The target was a START-like domain-containing protein from Flavobacteriales.

Target sequence: MIVMVKFELEYPVKSSVKVLYDSLIDSSKLTEWFCDEITLYDNGKKMEFFWEGSGQLASIVGKKDKQFIRFQWDDDEDDTYFEMRIQIDEITNDVALLITDFAEEDEVEESKMLWDNQIRDLFITLGA

Starting nanobody, numbered sequentially along the chain rather than by an antibody scheme: EVQLVESGGGLVQAGGSLRLSCVASGILDYTASFAWYRQPPGNERDWVATINARKKRYADSVKGRFTVSRDNAKNTLYLQMNSLEPEDTATYYCWDYKNGIWGQGTLVTVSS

Co-folded model of the target and the binder:
């Protein structure tokens, strides 16, 4: 009886689209904010993300240059994913990072707090 | 420095449930990784579950019955154990990946 809830987060960011997107897709950049280490598999189609030596494998299930990247954890049997998407306001040209993720209903708030902390680290690495 | 203290063990009938706690005395990083292990009487310490920043992993023998979780505000890790079986009898330990330290353990006895 596990119910996964989809949630979205929006983070305004002061960065060029290219610099931001590189931080979302480049394994060496991801280790500056998202995790400690990454091992690449399947010609870069899979990334194993490590936190303090505990690893978890994810597959890249979609991406579009300077727009988004979407991952799915390999051992998940449902259709959940997490996605990092760049949005540009058509009038102001303001850039935002949109996060889509899934969590068990009683863990959604903790998951949002984790994203808040990680995105704060990302913004530090960007000088934003 | 981190110190780990497990609690919540005890005697339970088969089919019952217990929730173990592991309280960390230091400041927990939100990306911290921890594991639960168990040592059945007269046997080696076996891996039970791991929780890291993003994911939880379980030994095959406990999948669907055990759930690991954390409450970072309380510096506490939990192991919810349901549908307990006599082979789950063991001393349960939490493990801190970063510092390589164990807690003191908490004994779980599952009676038939």
């Amino acid at each position: 009886m596990i119910v996964m809830v989809k949630f979205e987060l929006e983070y305004p960011v002061k960065s060029s689209v290219k610099v931001l997107y590189d931080s979302l897709i480049d394994s060496s950049k991801l280790t500056e904010w998202f995790c400690d280490e990454i091992t690449l598999y399947d010609n870069g189609k899979k990334m194993e993300f490590f936190w303090e030596g505990s690893g978890q494998l994810a597959s890249i299930v979609g991406k579009k240059d300077k727009q988004f990247i979407r991952f799915q954890w390999d051992d998940d049997e449902d259709d959940t994913y997490f996605e990092m998407r760049i949005q540009i306001d058509e009038i102001t040209n303001d850039v935002a990072l949109l996060i889509t993720d899934f969590a068990e209903e009683d863990e959604v708030e903790e998951s949002k707090m984790l994203w808040d902390n990680q995105i704060r680290d990302l913004f530090i690495t960007l000088g934003a | 420095e981190v110190q780990l203290v497990e609690s919540g063990g005890g005697l339970v009938q088969a089919g019952g449930s217990l929730r173990l706690s592991c309280v960390a005395s230091g400041i927990l990083d939100y990306t911290a990784s921890f594991a639960w292990y168990r040592q059945p009487p007269g046997n080696e310490r076996d891996w039970v579950a791991t929780i890291n920043a993003r994911k939880k992993r379980y030994a095959d023998s406990v999948k669907g019955r055990f759930t690991v979780s954390r409450d970072n505000a309380k510096n506490t890790l939990y192991l919810q154990m349901n549908s307990l079986e006599p082979e789950d009898t063991a001393t349960y330990y939490c493990w801190d990946y970063k510092n390589g330290i164990w807690g003191q353990g908490t004994l779980v006895t599952v009676s038939s």

All structures and effects on binding described here came from computation, not experiment.

## Variant 1: T31N

T31N altered a CDR1 threonine that lay against the target's Trp51. Predicted affinity was essentially unchanged, and the starting design remained the parent. Asn31 kept the tryptophan contact, suggesting that either small polar side chain could serve.

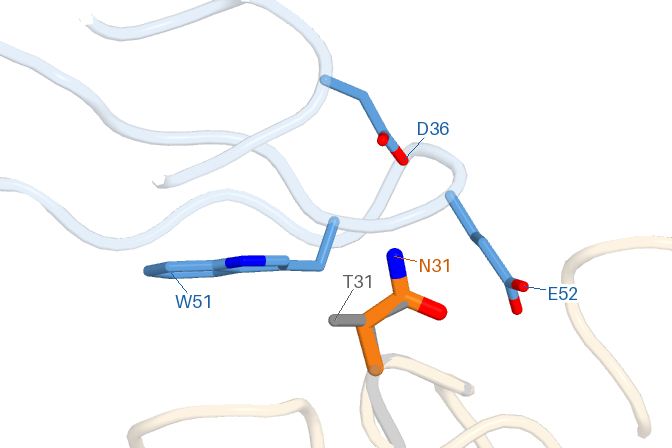
T31N near the target's Trp51 and Glu52, with the old side chain gray, the new one orange and target residues blue. Throughout, dashed lines are the polar contacts of just the one model drawn; some don't hold up in repeat predictions, and the text doesn't count them.

## Variant 2: A53P and R54H

These mutations changed adjacent CDR2 residues. Ala53 touched the target's Trp51, while Arg54 reached Trp51, Trp73, Leu114 and Trp115, with a salt bridge to Asp101 and a hydrogen bond to Gln118. The variant was a comparable predicted binder and was not adopted. Pro53 added a contact with the target's Leu114; His54 lost the salt bridge but added packing with Phe34 and Gln118. Gains and losses may have cancelled.

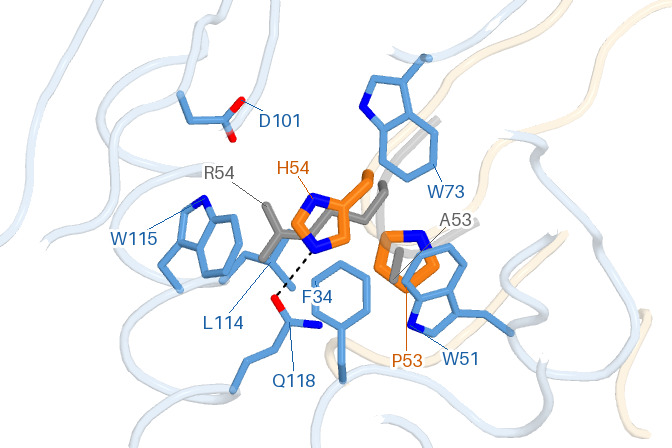
R54H and A53P among the target's Phe34, Trp51, Trp73 and Leu114.

## Variant 3: R54T

R54T shortened the same arginine, which spanned the target's tryptophan cluster and Asp101. Predicted affinity decreased, and no reliable complex could be modelled. Threonine was probably too short to fill this largely aromatic site.

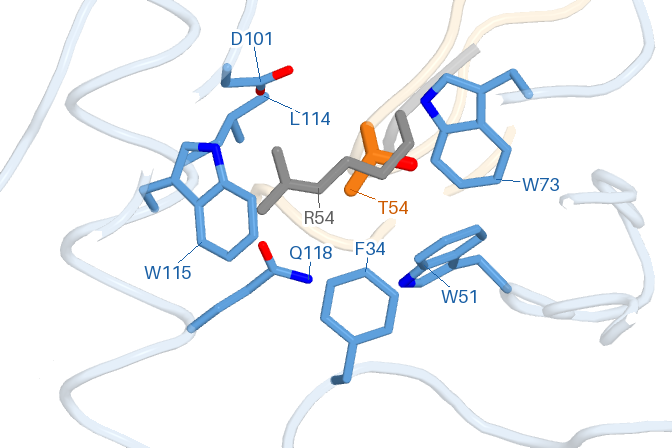
R54T with the target's Trp51, Trp73, Asp101 and Trp115.

## Variant 4: Y30N and Y97L

Two tyrosines were replaced: Tyr30 in CDR1, which met the target's Asn117, and Tyr97 in CDR3, which covered its Glu52 and Ser54. The result was a poorer predicted binder. Asn30 touched the target's Leu114 instead, and Leu97 retained only Ser54. Losing either broad ring could have been responsible.

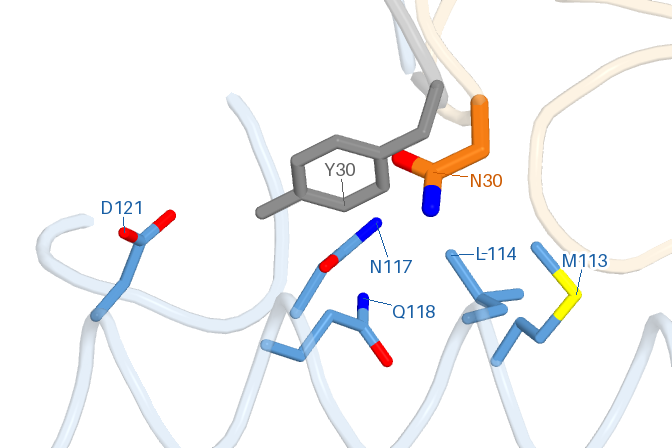
Y30N near the target's Leu114 and Asn117.

## Variant 5: A32N

Ala32 in CDR1 only grazed the target's Glu52 before the A32N mutation. Predicted affinity held level, so the parent was retained. Asn32 lay against that glutamate and hydrogen-bonded to it, while the binder's Thr31 lost contact with the target's Trp51. The new bond may merely have replaced one to water.

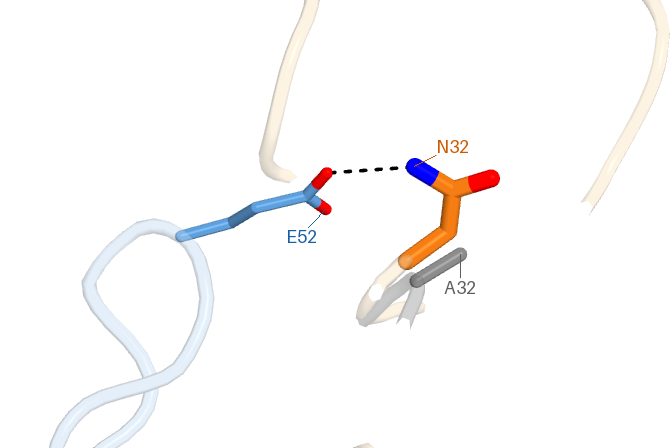
A32N beside the target's Glu52.

## Variant 6: A53V

A53V enlarged the alanine resting on the target's Trp51. This decreased predicted affinity. Val53 also reached the target's Leu114, and the binder's Thr31 again left Trp51. Both changes had appeared in variant 2 without a net penalty, so the contacts alone did not explain the result; valine's branching may have fitted the loop badly.

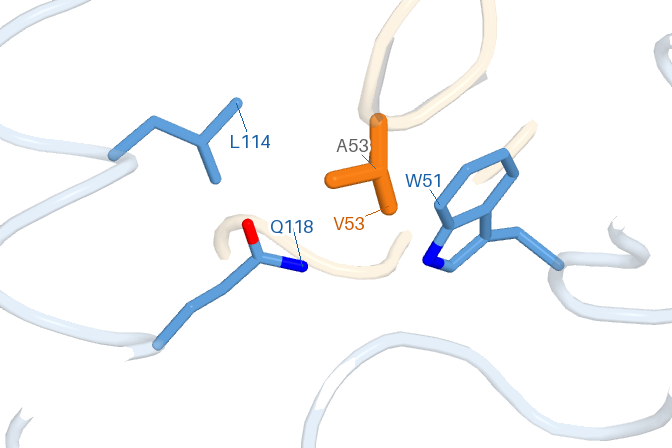
A53V with the target's Trp51, Leu114 and Gln118.

## Variant 7: R57N

R57N replaced a CDR2 arginine that leaned on the target's Gln56. The variant was a better predicted binder and became the parent. Asn57 formed a hydrogen bond with Gln56. Amides can both donate and accept such bonds, and the shorter side chain probably gave up less freedom on binding.

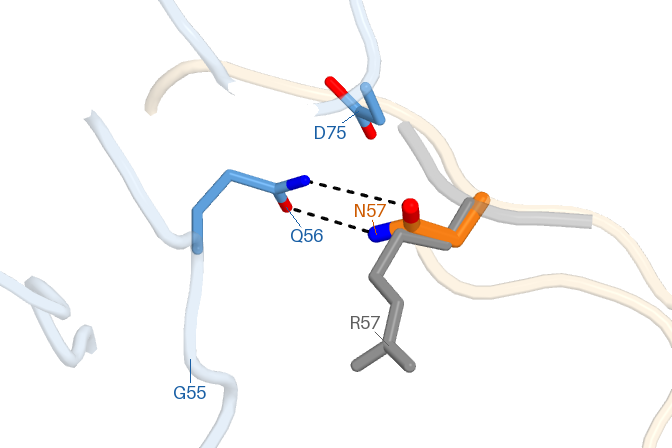
R57N near the target's Gly55, Gln56 and Asp75.

## Variant 8: N57E and Y97H

The binder's Asn57, hydrogen-bonded to the target's Gln56, was mutated together with Tyr97, which lay across the target's Glu52, Gly53 and Ser54. Predicted affinity decreased. Both replacements made only marginal contact, a loss apparently not offset by a new hydrogen bond from the binder's Asn72 to the target's Glu110. Glu57 also brought negative charge to an acidic surface, although neither mutation could be blamed individually.

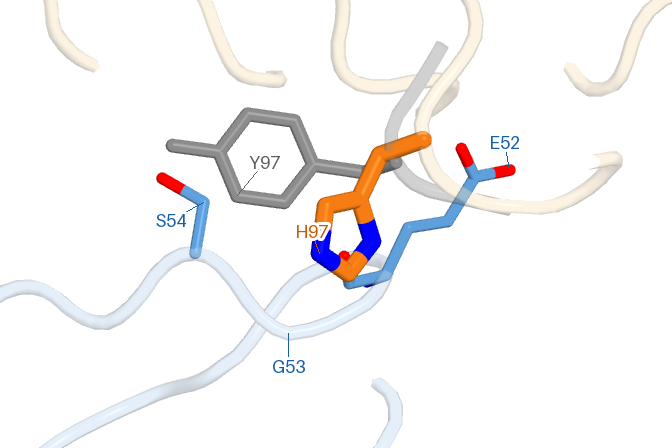
Y97H alongside the target's Glu52, Gly53 and Ser54.

## Variant 9: S33T and K55G

Ser33 in CDR1 hydrogen-bonded to the backbone of the target's Trp51 and, through its own backbone, to Glu52. Lys55 in CDR2 touched the target's Gln56 and Trp73 and formed salt bridges with Asp75 and Asp76. Together, S33T and K55G increased predicted affinity, and both were carried forward.

Thr33 preserved both hydrogen bonds and added packing with the target's Glu52 and Ser54, whereas the new glycine gave up nearly all of the lysine's contacts. Elsewhere, the binder's Arg54 reached the target's Phe34, Asn57 bonded to the backbone of the target's Gly55, and Asn72 bonded to its Glu110. The extra methyl group, a more flexible CDR2, or both may have improved the fit.

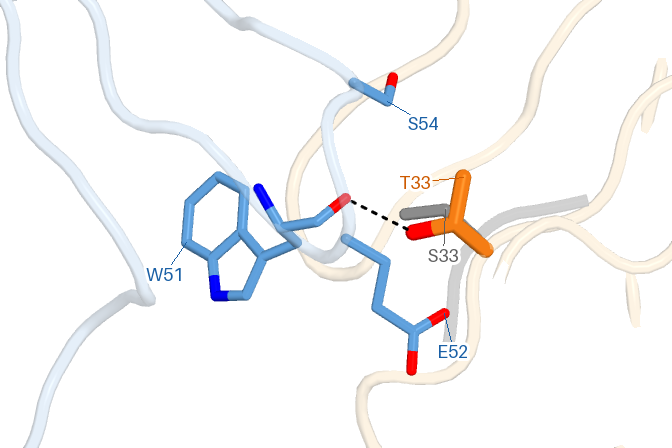
S33T with the target's Trp51, Glu52 and Ser54.

## Variant 10: G55R and K98E

These mutations replaced the binder's Gly55, which just brushed the target's Gln56, and Lys98 in CDR3, which lay along its Glu52. The pair gave a far poorer predicted binder. Arg55 recovered the former lysine's contacts, including both salt bridges, but Glu98 placed a negative charge beside the target's Glu52. The binder's Thr33 and Asn57 each lost a contact too. Repulsion was a plausible cause, though the arginine might also have contributed.

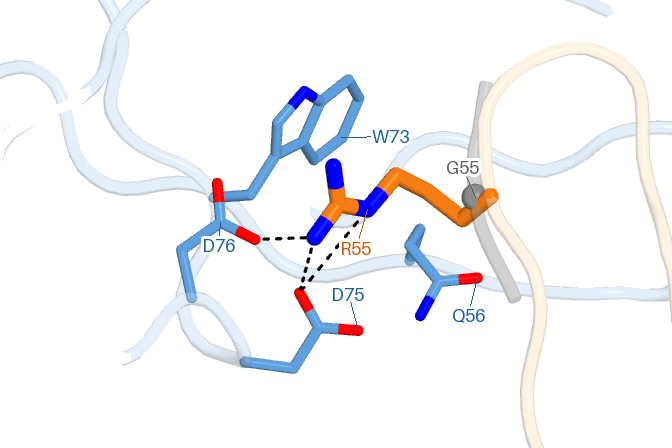
G55R near the target's Gln56, Trp73, Asp75 and Asp76.

## Variant 11: A53I

A53I put a larger hydrophobic residue in place of the alanine touching the target's Trp51. Predicted affinity decreased. Ile53 reached the target's Leu114 and new hydrogen bonds appeared elsewhere, but the binder's Thr31 and Arg54 lost the target's Trp51 and Phe34, respectively. As with valine, branched bulk may have displaced neighbouring residues.

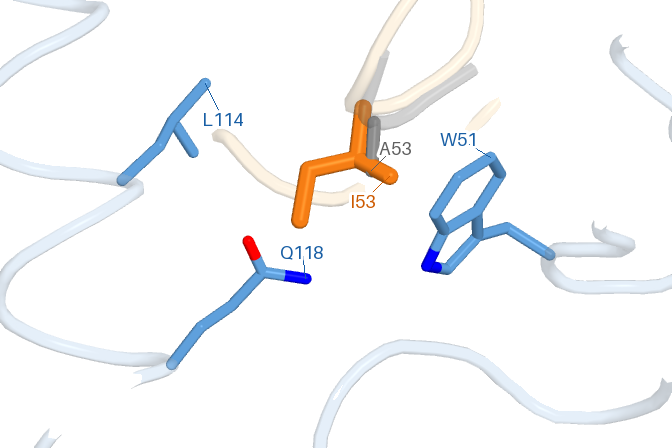
A53I with the target's Trp51, Leu114 and Gln118.

## Variant 12: K56R

Lys56 in CDR2 formed a salt bridge with the target's Glu107, and K56R preserved its charge. Predicted affinity decreased sharply, leaving no dependable model of the complex. Positive charge alone was apparently insufficient. The bulkier guanidinium group may not have fitted, but no contacts were available to confirm this.

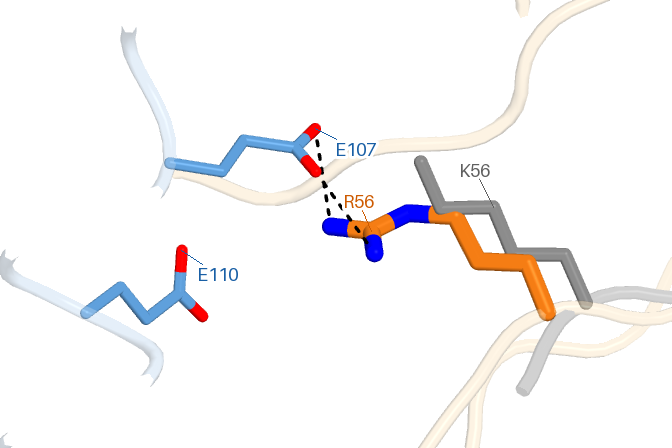
K56R near the target's Glu107 and Glu110.

## Variant 13: R54H

R54H was now made alone. In this parent, Arg54 contacted the target's Phe34, Trp51, Trp73, Leu114 and Trp115, as well as Asp101 and Gln118. A better predicted binder resulted and became the new parent.

His54 lost the Asp101 salt bridge but kept all the hydrophobic contacts, and it both lay against and hydrogen-bonded to Gln118. The binder's framework residue Arg70 also met the target's Glu110, while Tyr97 lost its contact with the target's Ser54. A flat, largely neutral ring probably suited the aromatic pocket better than a partly buried charge. In variant 2, the proline or the different parent may have masked this benefit.

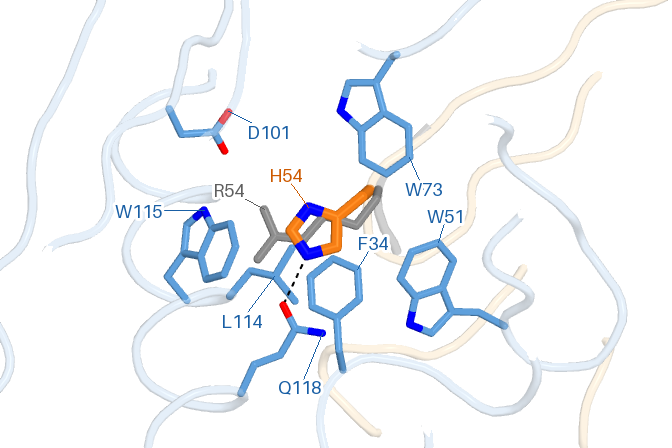
R54H among the target's Phe34, Trp51, Trp73, Trp115 and Gln118.

## Variant 14: T31K

T31K lengthened the CDR1 threonine, which now touched the target's Trp51 and Gln118. Predicted affinity showed no clear change, and threonine was kept. Lys31 maintained only the Trp51 contact, consistent with a position that tolerated varied polar side chains.

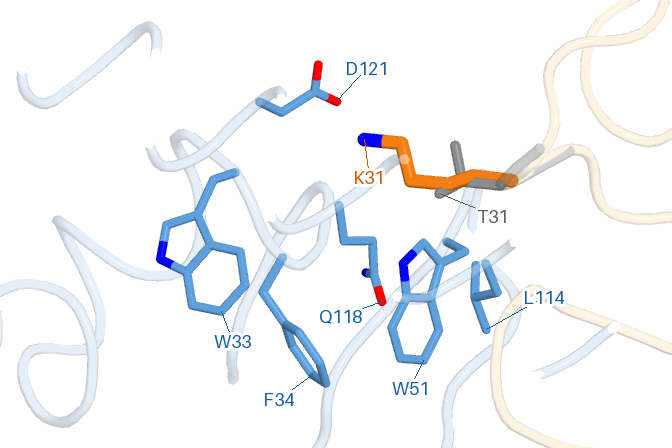
T31K near the target's Trp51, Gln118 and Asp121.

## Variant 15: H54V

H54V removed the ring that occupied the target's aromatic pocket and bonded to its Gln118. The variant was a much poorer predicted binder and could not be placed reliably on the target. Valine, like threonine, probably lacked the necessary reach, and its side chain could form no hydrogen bond.

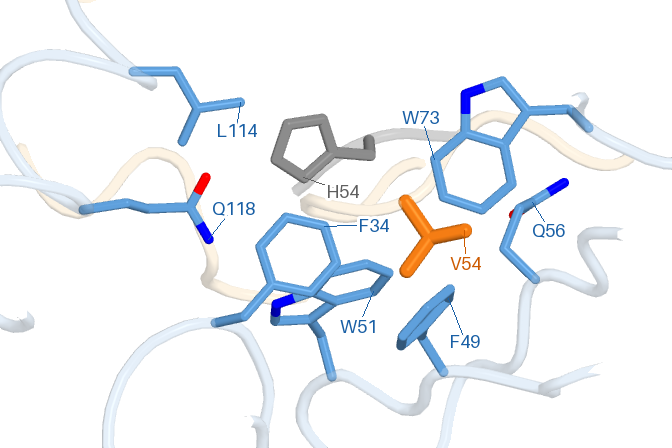
H54V laid onto the parent's pose, with the target's Phe34, Trp51, Trp73 and Gln118.

## Variant 16: A53I

A53I was repeated beside the binder's His54, where the alanine still touched only the target's Trp51. Once more, predicted affinity decreased. Ile53 gained the target's Leu114 and Gln118, but His54 lost Leu114, suggesting that the isoleucine crowded its neighbour.

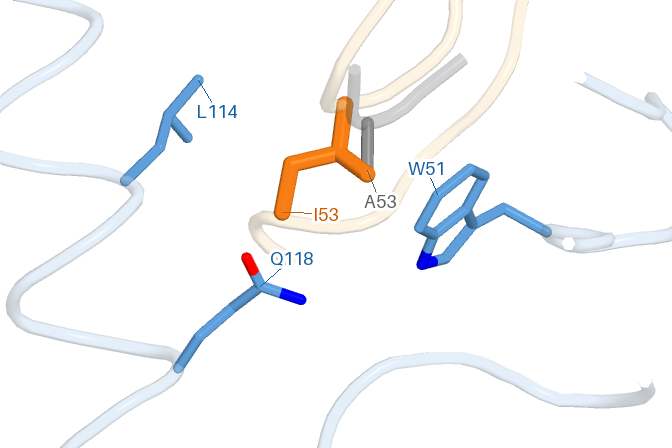
A53I with the target's Trp51, Leu114 and Gln118.

## Variant 17: Y97D

Y97D changed the CDR3 tyrosine lying against the target's Glu52. The decrease in predicted affinity was large, and no trustworthy binding mode emerged. Aspartate probably both removed a broad contact surface and repelled the glutamate.

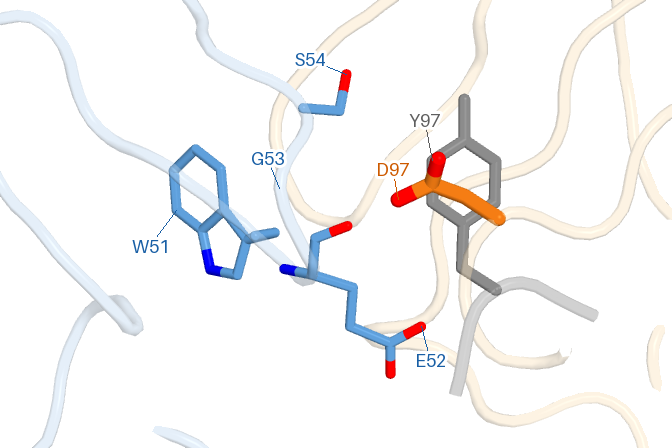
Y97D near the target's Trp51, Glu52 and Ser54.

## Variant 18: K98N

K98N substituted a neutral amide for the lysine alongside the target's Glu52. This made a far poorer predicted binder, with no credible bound structure. The lysine's length, its charge or both seemed to matter, which made K98E a likely contributor to the outcome of variant 10.

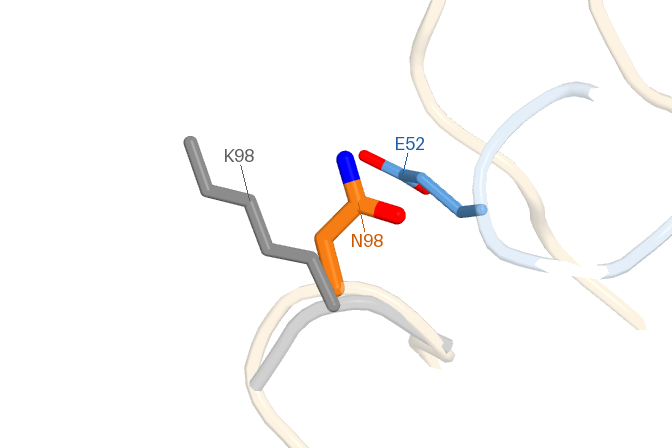
K98N laid onto the parent's pose beside the target's Glu52.

## The final design and the target's preferences

Variant 13 was the best design. It carried S33T, R54H, K55G and R57N, had a confidently modelled interface, and was a far better predicted binder than the starting nanobody.

Final sequence: EVQLVESGGGLVQAGGSLRLSCVASGILDYTATFAWYRQPPGNERDWVATINAHGKNYADSVKGRFTVSRDNAKNTLYLQMNSLEPEDTATYYCWDYKNGIWGQGTLVTVSS

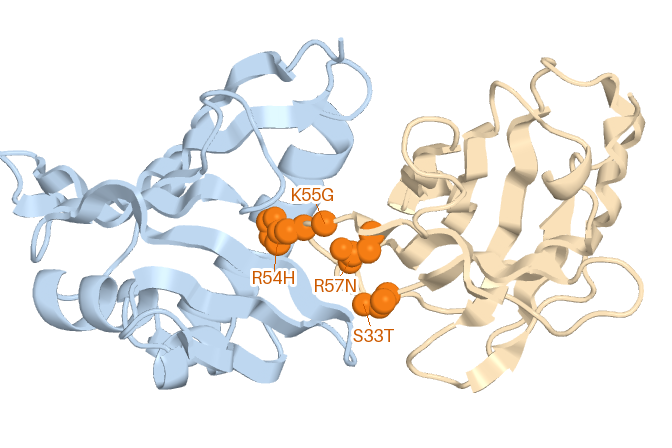
The final complex, with the target pale blue, the binder pale orange and the side chains that differ from the start as orange spheres.

The predictions favored a CDR2 anchored by histidine at binder position 54, filling the pocket formed by the target's Phe34, Trp51, Trp73, Leu114 and Trp115 and bonding to Gln118. Around this anchor, they favored a small alanine at 53, lysine at 56 facing the target's Glu107, and asparagine at 57 bonding to its Gln56. Thr33 and Gly55 were favored as a pair. The binder's aromatic Tyr97 and long, positive Lys98 were preferred against the target's Glu52, while positions 31 and 32 tolerated the polar substitutions tried.

The predictions argued against short side chains at binder position 54, branched ones at 53, arginine at 56, and acidic or shortened residues at 97 and 98. Extra contacts and salt bridges did not reliably increase predicted affinity; a close fit around the target's Trp51 and Glu52 appeared to matter more.